Design review of a nanobody against a mycobacterial ANTAR domain protein

The target was an ANTAR domain-containing protein from Mycobacterium, possibly a single domain of it.

Target sequence: MRAVAAVVDSRAAIEQAKGVLMLVYGLTAERAFDVLVWRSQETNIKVRELAQRLLAELSAVDIPGPARETVDYLLLTLDERVT

The site was mostly helical, with a hydrophobic patch formed by Y25, V35, W38 and the loop residue L27, alongside the charged R31, D34, R39 and E42. The binder was a 125-residue nanobody, numbered sequentially rather than by an antibody scheme.

Starting sequence: QVQLVETGGGLVQAGGSLRLSCAASGRFLDLFSIAWFRQAPGTEREFVALINFNDKINYADSVKGRFVISRDNDKNMAYLQMNSLKSEDTAIYYCGAALLFTGSLSYLEDRIQYWGQGTQVTVSS

Predicted structure:
Amino acid sequence: MRAVAAVVDSRAAIEQAKGVLMLVYGLTAERAFDVLVWRSQETNIKVRELAQRLLAELSAVDIPGPARETVDYLLLTLDERVT
Amino acid sequence: QVQLVETGGGLVQAGGSLRLSCAASGRFLDLFSIAWFRQAPGTEREFVALINFNDKINYADSVKGRFVISRDNDKNMAYLQMNSLKSEDTAIYYCGAALLFTGSLSYLEDRIQYWGQGTQVTVSS
Repeated sequence: MRAVAAVVDSRAAIEQAKGVLMLVYGLTAERAFDVLVWRSQETNIKVRELAQRLLAELSAVDIPGPARETVDYLLLTLDERVT
Repeated sequence: QVQLVETGGGLVQAGGSLRLSCAASGRFLDLFSIAWFRQAPGTEREFVALINFNDKINYADSVKGRFVISRDNDKNMAYLQMNSLKSEDTAIYYCGAALLFTGSLSYLEDRIQYWGQGTQVTVSS
């Protein structure tokens, strides 16, 4: 149980951190991961731990109003979007 | 680490053109914003042009319409095409690289992590 949960938590943190970097910097998933790898190599901290630290600090980050409104609109209209 | 080497400087008559090149080596080069700065004797280094990691471009007002920045990520090169050169463009030109720069241009120089050694551009009257 603990070993499986730890593995899931570790992978989930990396994917969540990538998602944040993709949104903030307009990066592909591959480029977002490369940012984490670059920081890992510079700091000698594992990618998983960097991701976990990043996520822990995000609660203090303010989202600008226009960005929040855009995400609100998209989230609430996903069922109405036709291509 | 990232290393940057500028080439293409030289002597040119006013009204002429030069193309500066910035060759980059290292890892993760497509994550870096590339900027050109210049420094004339007795002055502080000043911003010239930026092409960021998503290819958004900015210019100093003094060079808009005359200079064109570009990059070729396949070759790890950035370029500064300088047209309609003036004597006031005489300076040492440096390329610099900053990871993921999106902030105000006033913070750009402090965010530059890697600098080239510079290339001299001299514009004769």

All structures and outcomes here are unverified predictions from a model, not measurements. Each step edited the reference, meaning the best design so far, and was compared with it.

Step 1. With L31→Q in CDR1, predicted binding was weaker than for the reference. The leucine had packed against target R31, D34 and V35, whereas the glutamine variant could not be placed confidently. A polar amide was probably a poor match for the valine and the aliphatic stems of its charged neighbours.

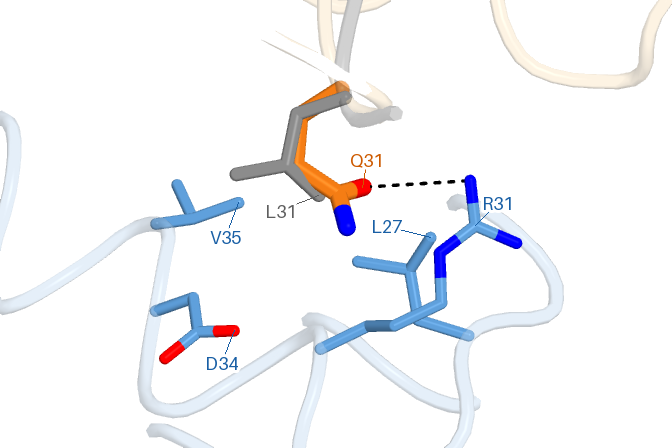
L31→Q near target L27, R31, D34 and V35, with the old side chain gray, the new one orange and target residues blue. Only one of the repeated predictions is pictured each time, with dashes for its possible hydrogen bonds; the text goes by what most predictions agree on, which may be fewer bonds.

Step 2. The F28→W + L100→F change seemed to hurt predicted binding. F28 in CDR1 had rested on target D34, V37 and W38, and L100 in CDR3 on target Y25, L27 and V35. No reliable pose emerged. Both replacements added bulk, so crowding was plausible, though neither could be blamed alone.

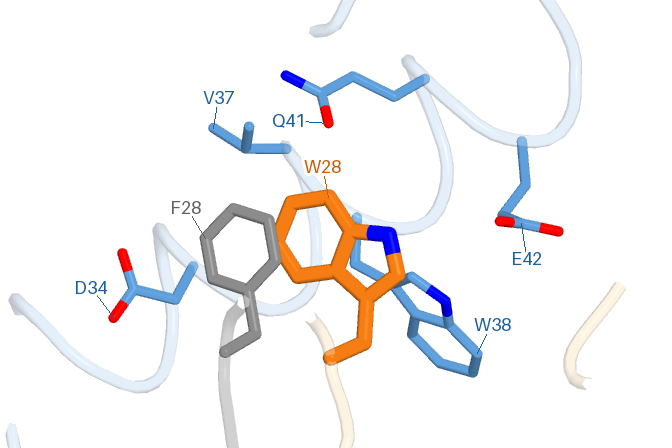
F28→W beside target D34, V37, W38, Q41 and E42.

Step 3. F28→L + L100→Y yielded a looser binder in the model. The binding mode was again uncertain, although position 28 had shrunk this time. The common feature with step 2 was a ring at position 100, hinting that the target's Y25, L27 and V35 suited a branched aliphatic side chain better.

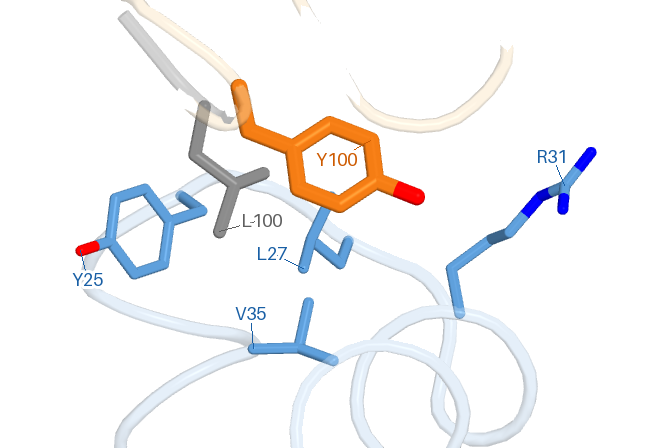
L100→Y beside target Y25, L27, R31 and V35.

Step 4. F53→T in CDR2 probably made a worse binder, according to the model. The phenylalanine had covered target Y25 and L27 and made a backbone hydrogen bond with target R31. The variant had no dependable pose. Threonine could in principle keep a backbone bond, so the loss of the large nonpolar ring was the likelier cause.

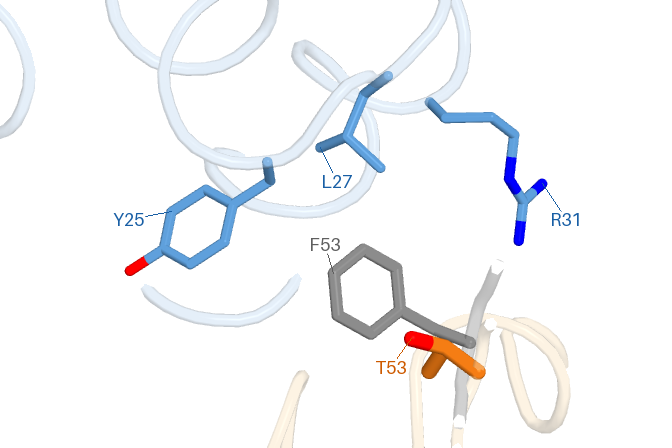
F53→T beside target Y25, L27 and R31.

Step 5. The R27→F + F28→I variant's predicted affinity was roughly maintained. Binder position 27 traded a hydrogen bond to target Q41 for packing on W38, while I28 kept none of the phenylalanine's contacts. Binder L99 reached target R39, and binder Y114 packed on W38 and hydrogen-bonded to E42. Gains and losses apparently cancelled, and the starting design remained the reference.

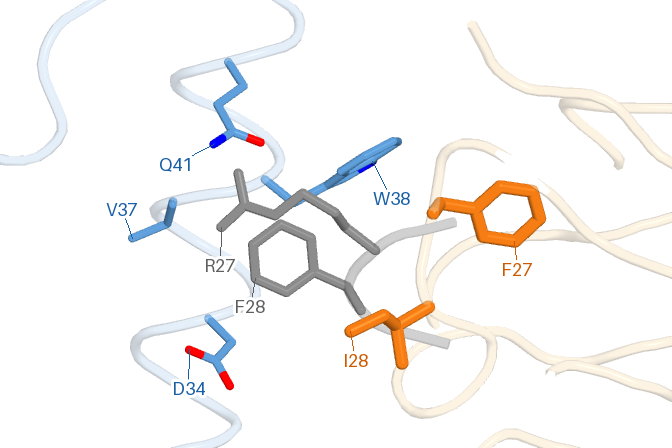
R27→F + F28→I beside target D34, V37, W38 and Q41.

Step 6. When introduced together, L31→V + L99→D greatly impaired predicted binding. The leucines had packed on target R31, D34 and V35 and, from L99 in CDR3, on W38. The model could not settle on a complex. Valine shortened one contact and aspartate put a charge against an indole ring, and either could have been costly.

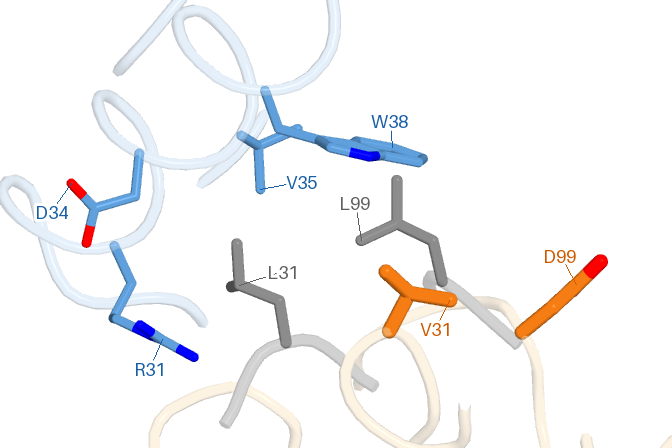
L31→V + L99→D beside target R31, D34, V35 and W38.

Step 7. With F28→I + T102→A in place, modelled binding was stronger, and this design became the reference. I28 kept only the contact with target W38. In CDR3, T102 had merely grazed target Y25, whereas alanine packed against it, perhaps because a small nonpolar group could sit closer. Binder V2 gained packing on W38, L99 on R39, and Y114 a hydrogen bond to E42, while binder D30 lost its salt bridge to target R31. Neither edit was tested alone, so the credit belonged to the pair.

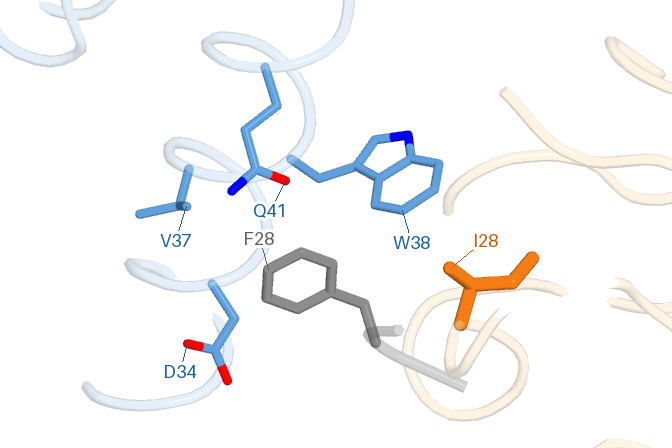
F28→I beside target D34, V37, W38 and Q41.

Step 8. The F101→Y + A102→I change appeared to reduce predicted binding. Binder position 101 made no lasting contact with either ring. I102 still packed on target Y25, but binder V2 left W38. The added hydroxyl or the bulkier isoleucine may have shifted CDR3, though the contacts did not show which.

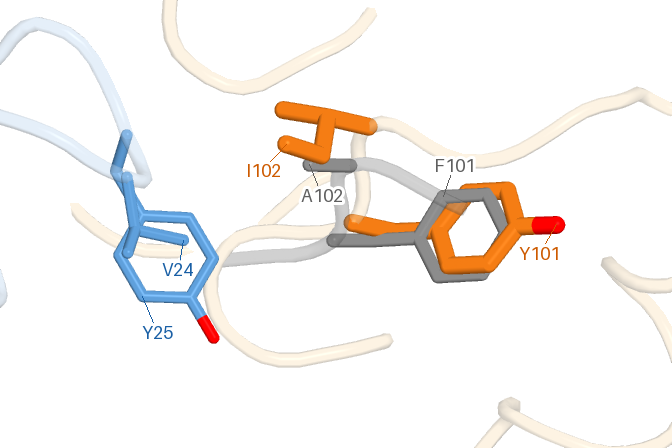
F101→Y + A102→I beside target V24 and Y25.

Step 9. F32→S + L99→F yielded a much looser binder in the model. F32 in CDR1 and L99 had both packed on target W38, with L99 also touching R39. The variant's placement was unresolved. Removing one ring and adding another elsewhere probably spoiled the fit around the tryptophan.

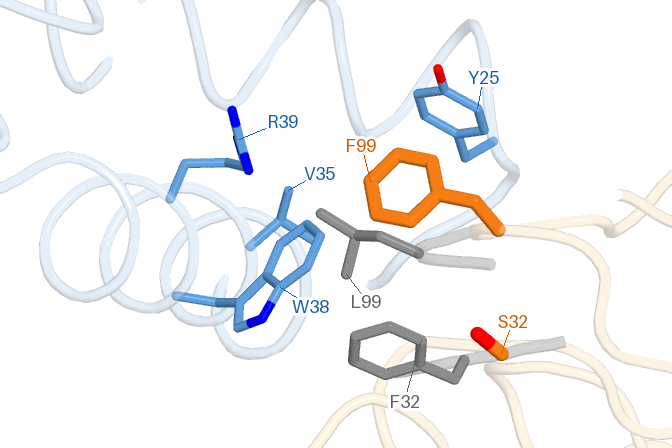
F32→S + L99→F beside target Y25, V35, W38 and R39.

Step 10. F101→K gave what was predicted to be a far worse binder. No trustworthy pose was found, and since F101 had no steady target contact, the contacts did not explain this. The ring may have supported the shape of CDR3, or a charge may have been unwelcome near the hydrophobic patch.

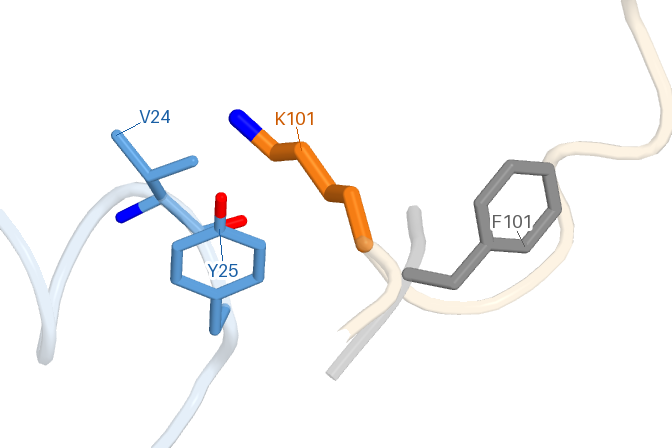
F101→K near target V24 and Y25, with the variant laid onto the earlier design's pose.

Step 11. The R27→S + A98→R variant's predicted affinity increased, and both edits were carried forward. Neither binder position, 27 in CDR1 or 98 in CDR3, held a steady target contact before or after. An indirect effect on loop shape was possible, but the contacts offered no explanation.

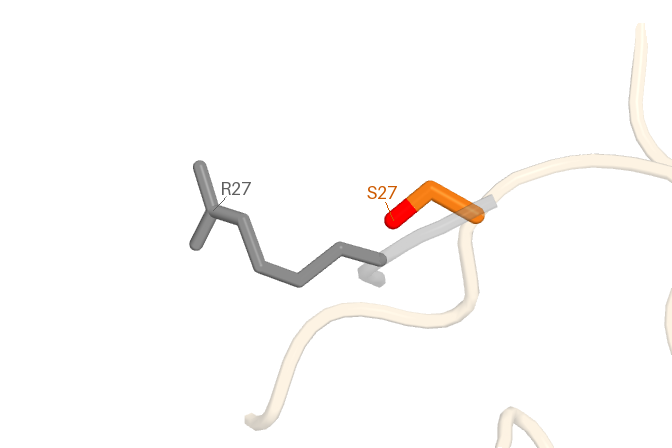
R27→S, with no target residue close enough to be drawn.

Step 12. Introducing L31→Y + Q113→E impaired modelled binding. The tyrosine kept the leucine's packing on target D34 and V35 and added a hydrogen bond to D34. In CDR3, however, Q113 had hydrogen-bonded to target E42, and glutamate made no stable contact. Binder Y114 also lost its bond to E42, and V2 its packing on W38. Repulsion between the two glutamates was a reasonable suspect, although the tyrosine may have contributed.

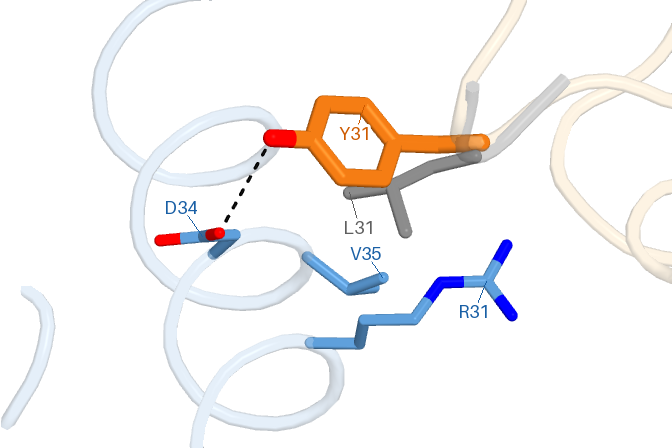
L31→Y beside target R31, D34 and V35.

Step 13. With E109→A in CDR3, predicted binding was about the same as for the reference. Neither side chain engaged the target, and binder Y114 replaced V2 against target W38. The charge at position 109 seemed to matter little, and the edit was not kept.

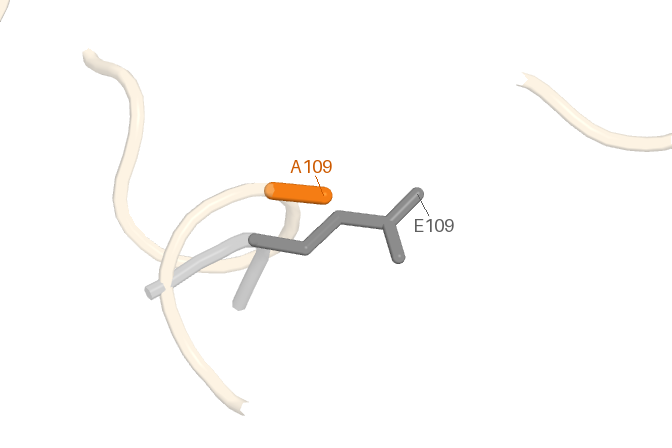
E109→A, with no target residue close enough to be drawn.

Step 14. The F32→V + L100→V change seemed to hurt predicted binding badly. F32 had lain against target W38 and L100 against target Y25, L27 and V35, and the variant could not be positioned with confidence. Valine is hydrophobic but was probably too short at one or both positions.

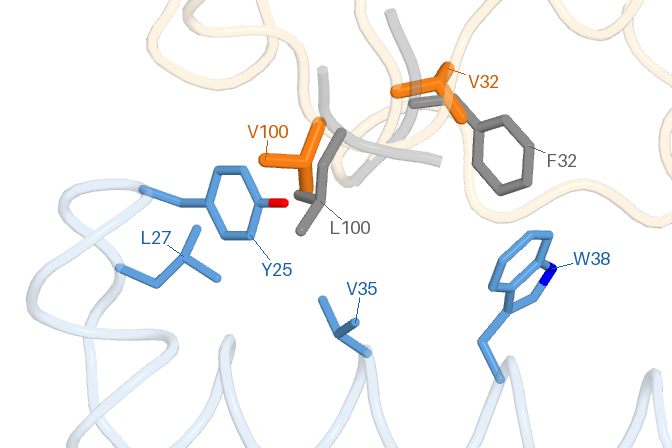
F32→V + L100→V beside target Y25, L27, V35 and W38.

Step 15. L99→A yielded a looser binder in the model. The leucine had spanned target V35, W38 and R39, while alanine reached only W38. Binder V2 and F32 also came away from W38, and L100 from target L27. This single edit suggested that the leucine both filled its own space and helped seat its neighbours.

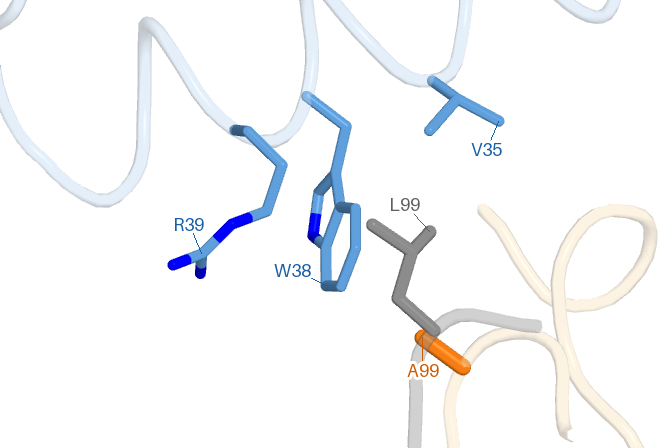
L99→A beside target V35, W38 and R39.

Step 16. L29→I in CDR1 probably made a better binder, according to the model, and it became the reference. Neither side chain made a steady target contact, but the surroundings changed. Binder D30 exchanged its backbone hydrogen bond with target R31 for a salt bridge, I28 gained packing on D34, and framework Q1 made a backbone hydrogen bond with E42. Binder V2 left W38, and binder L31 left D34. The β-branched isoleucine may have reshaped the loop.

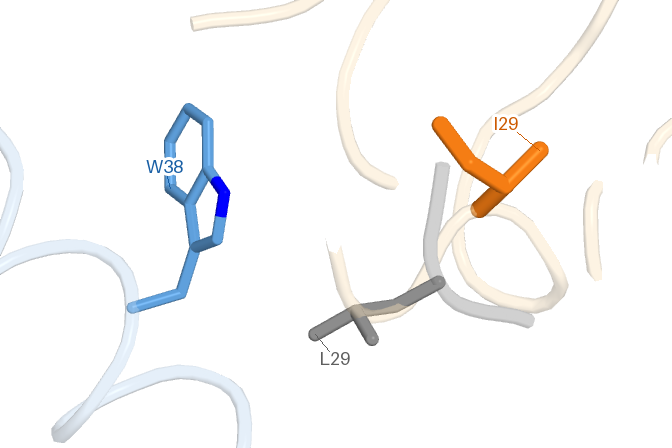
L29→I, with target W38 drawn.

The best design overall carried R27→S + F28→I + L29→I + A98→R + T102→A. It was predicted to bind far better than the start, with moderate confidence in its interface.

Final sequence: QVQLVETGGGLVQAGGSLRLSCAASGSIIDLFSIAWFRQAPGTEREFVALINFNDKINYADSVKGRFVISRDNDKNMAYLQMNSLKSEDTAIYYCGARLLFAGSLSYLEDRIQYWGQGTQVTVSS

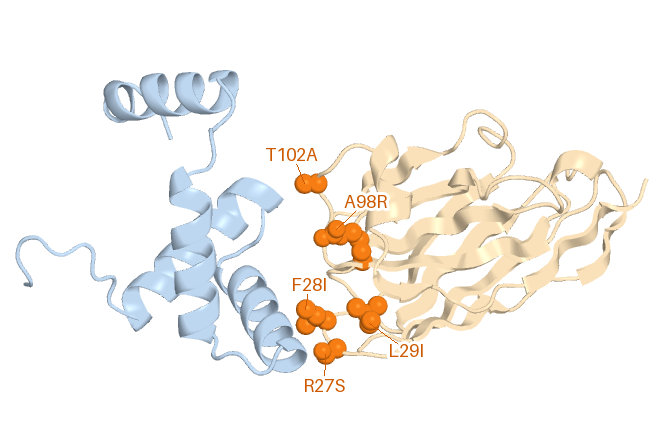
The whole final complex, with the target pale blue, the binder pale orange and side chains that differ from the start as orange spheres.

The predictions favored nonpolar cover over two parts of this target. Its W38 was held by binder I28, F32 and L99, while its Y25 was met by binder F53, L100 and A102, with L100 also reaching target L27 and V35. Single edits supported a large hydrophobic residue at binder position 53 and leucine at 31 and 99. Paired edits pointed less firmly to an aromatic ring at 32, leucine at 100 and a small side chain at 102. Polar contacts completed the site, with binder D30 pairing with target R31 and the Q1 backbone with E42.

The predictions disfavored shrinking the main hydrophobic contacts or making them polar, as well as lysine at binder position 101. Rings at 99 or 100 and an acid facing target E42 also looked unfavorable, though these were seen only in pairs. Positions without direct contacts still mattered, and the model preferred isoleucine at 29, phenylalanine at 101, and serine at 27 combined with arginine at 98.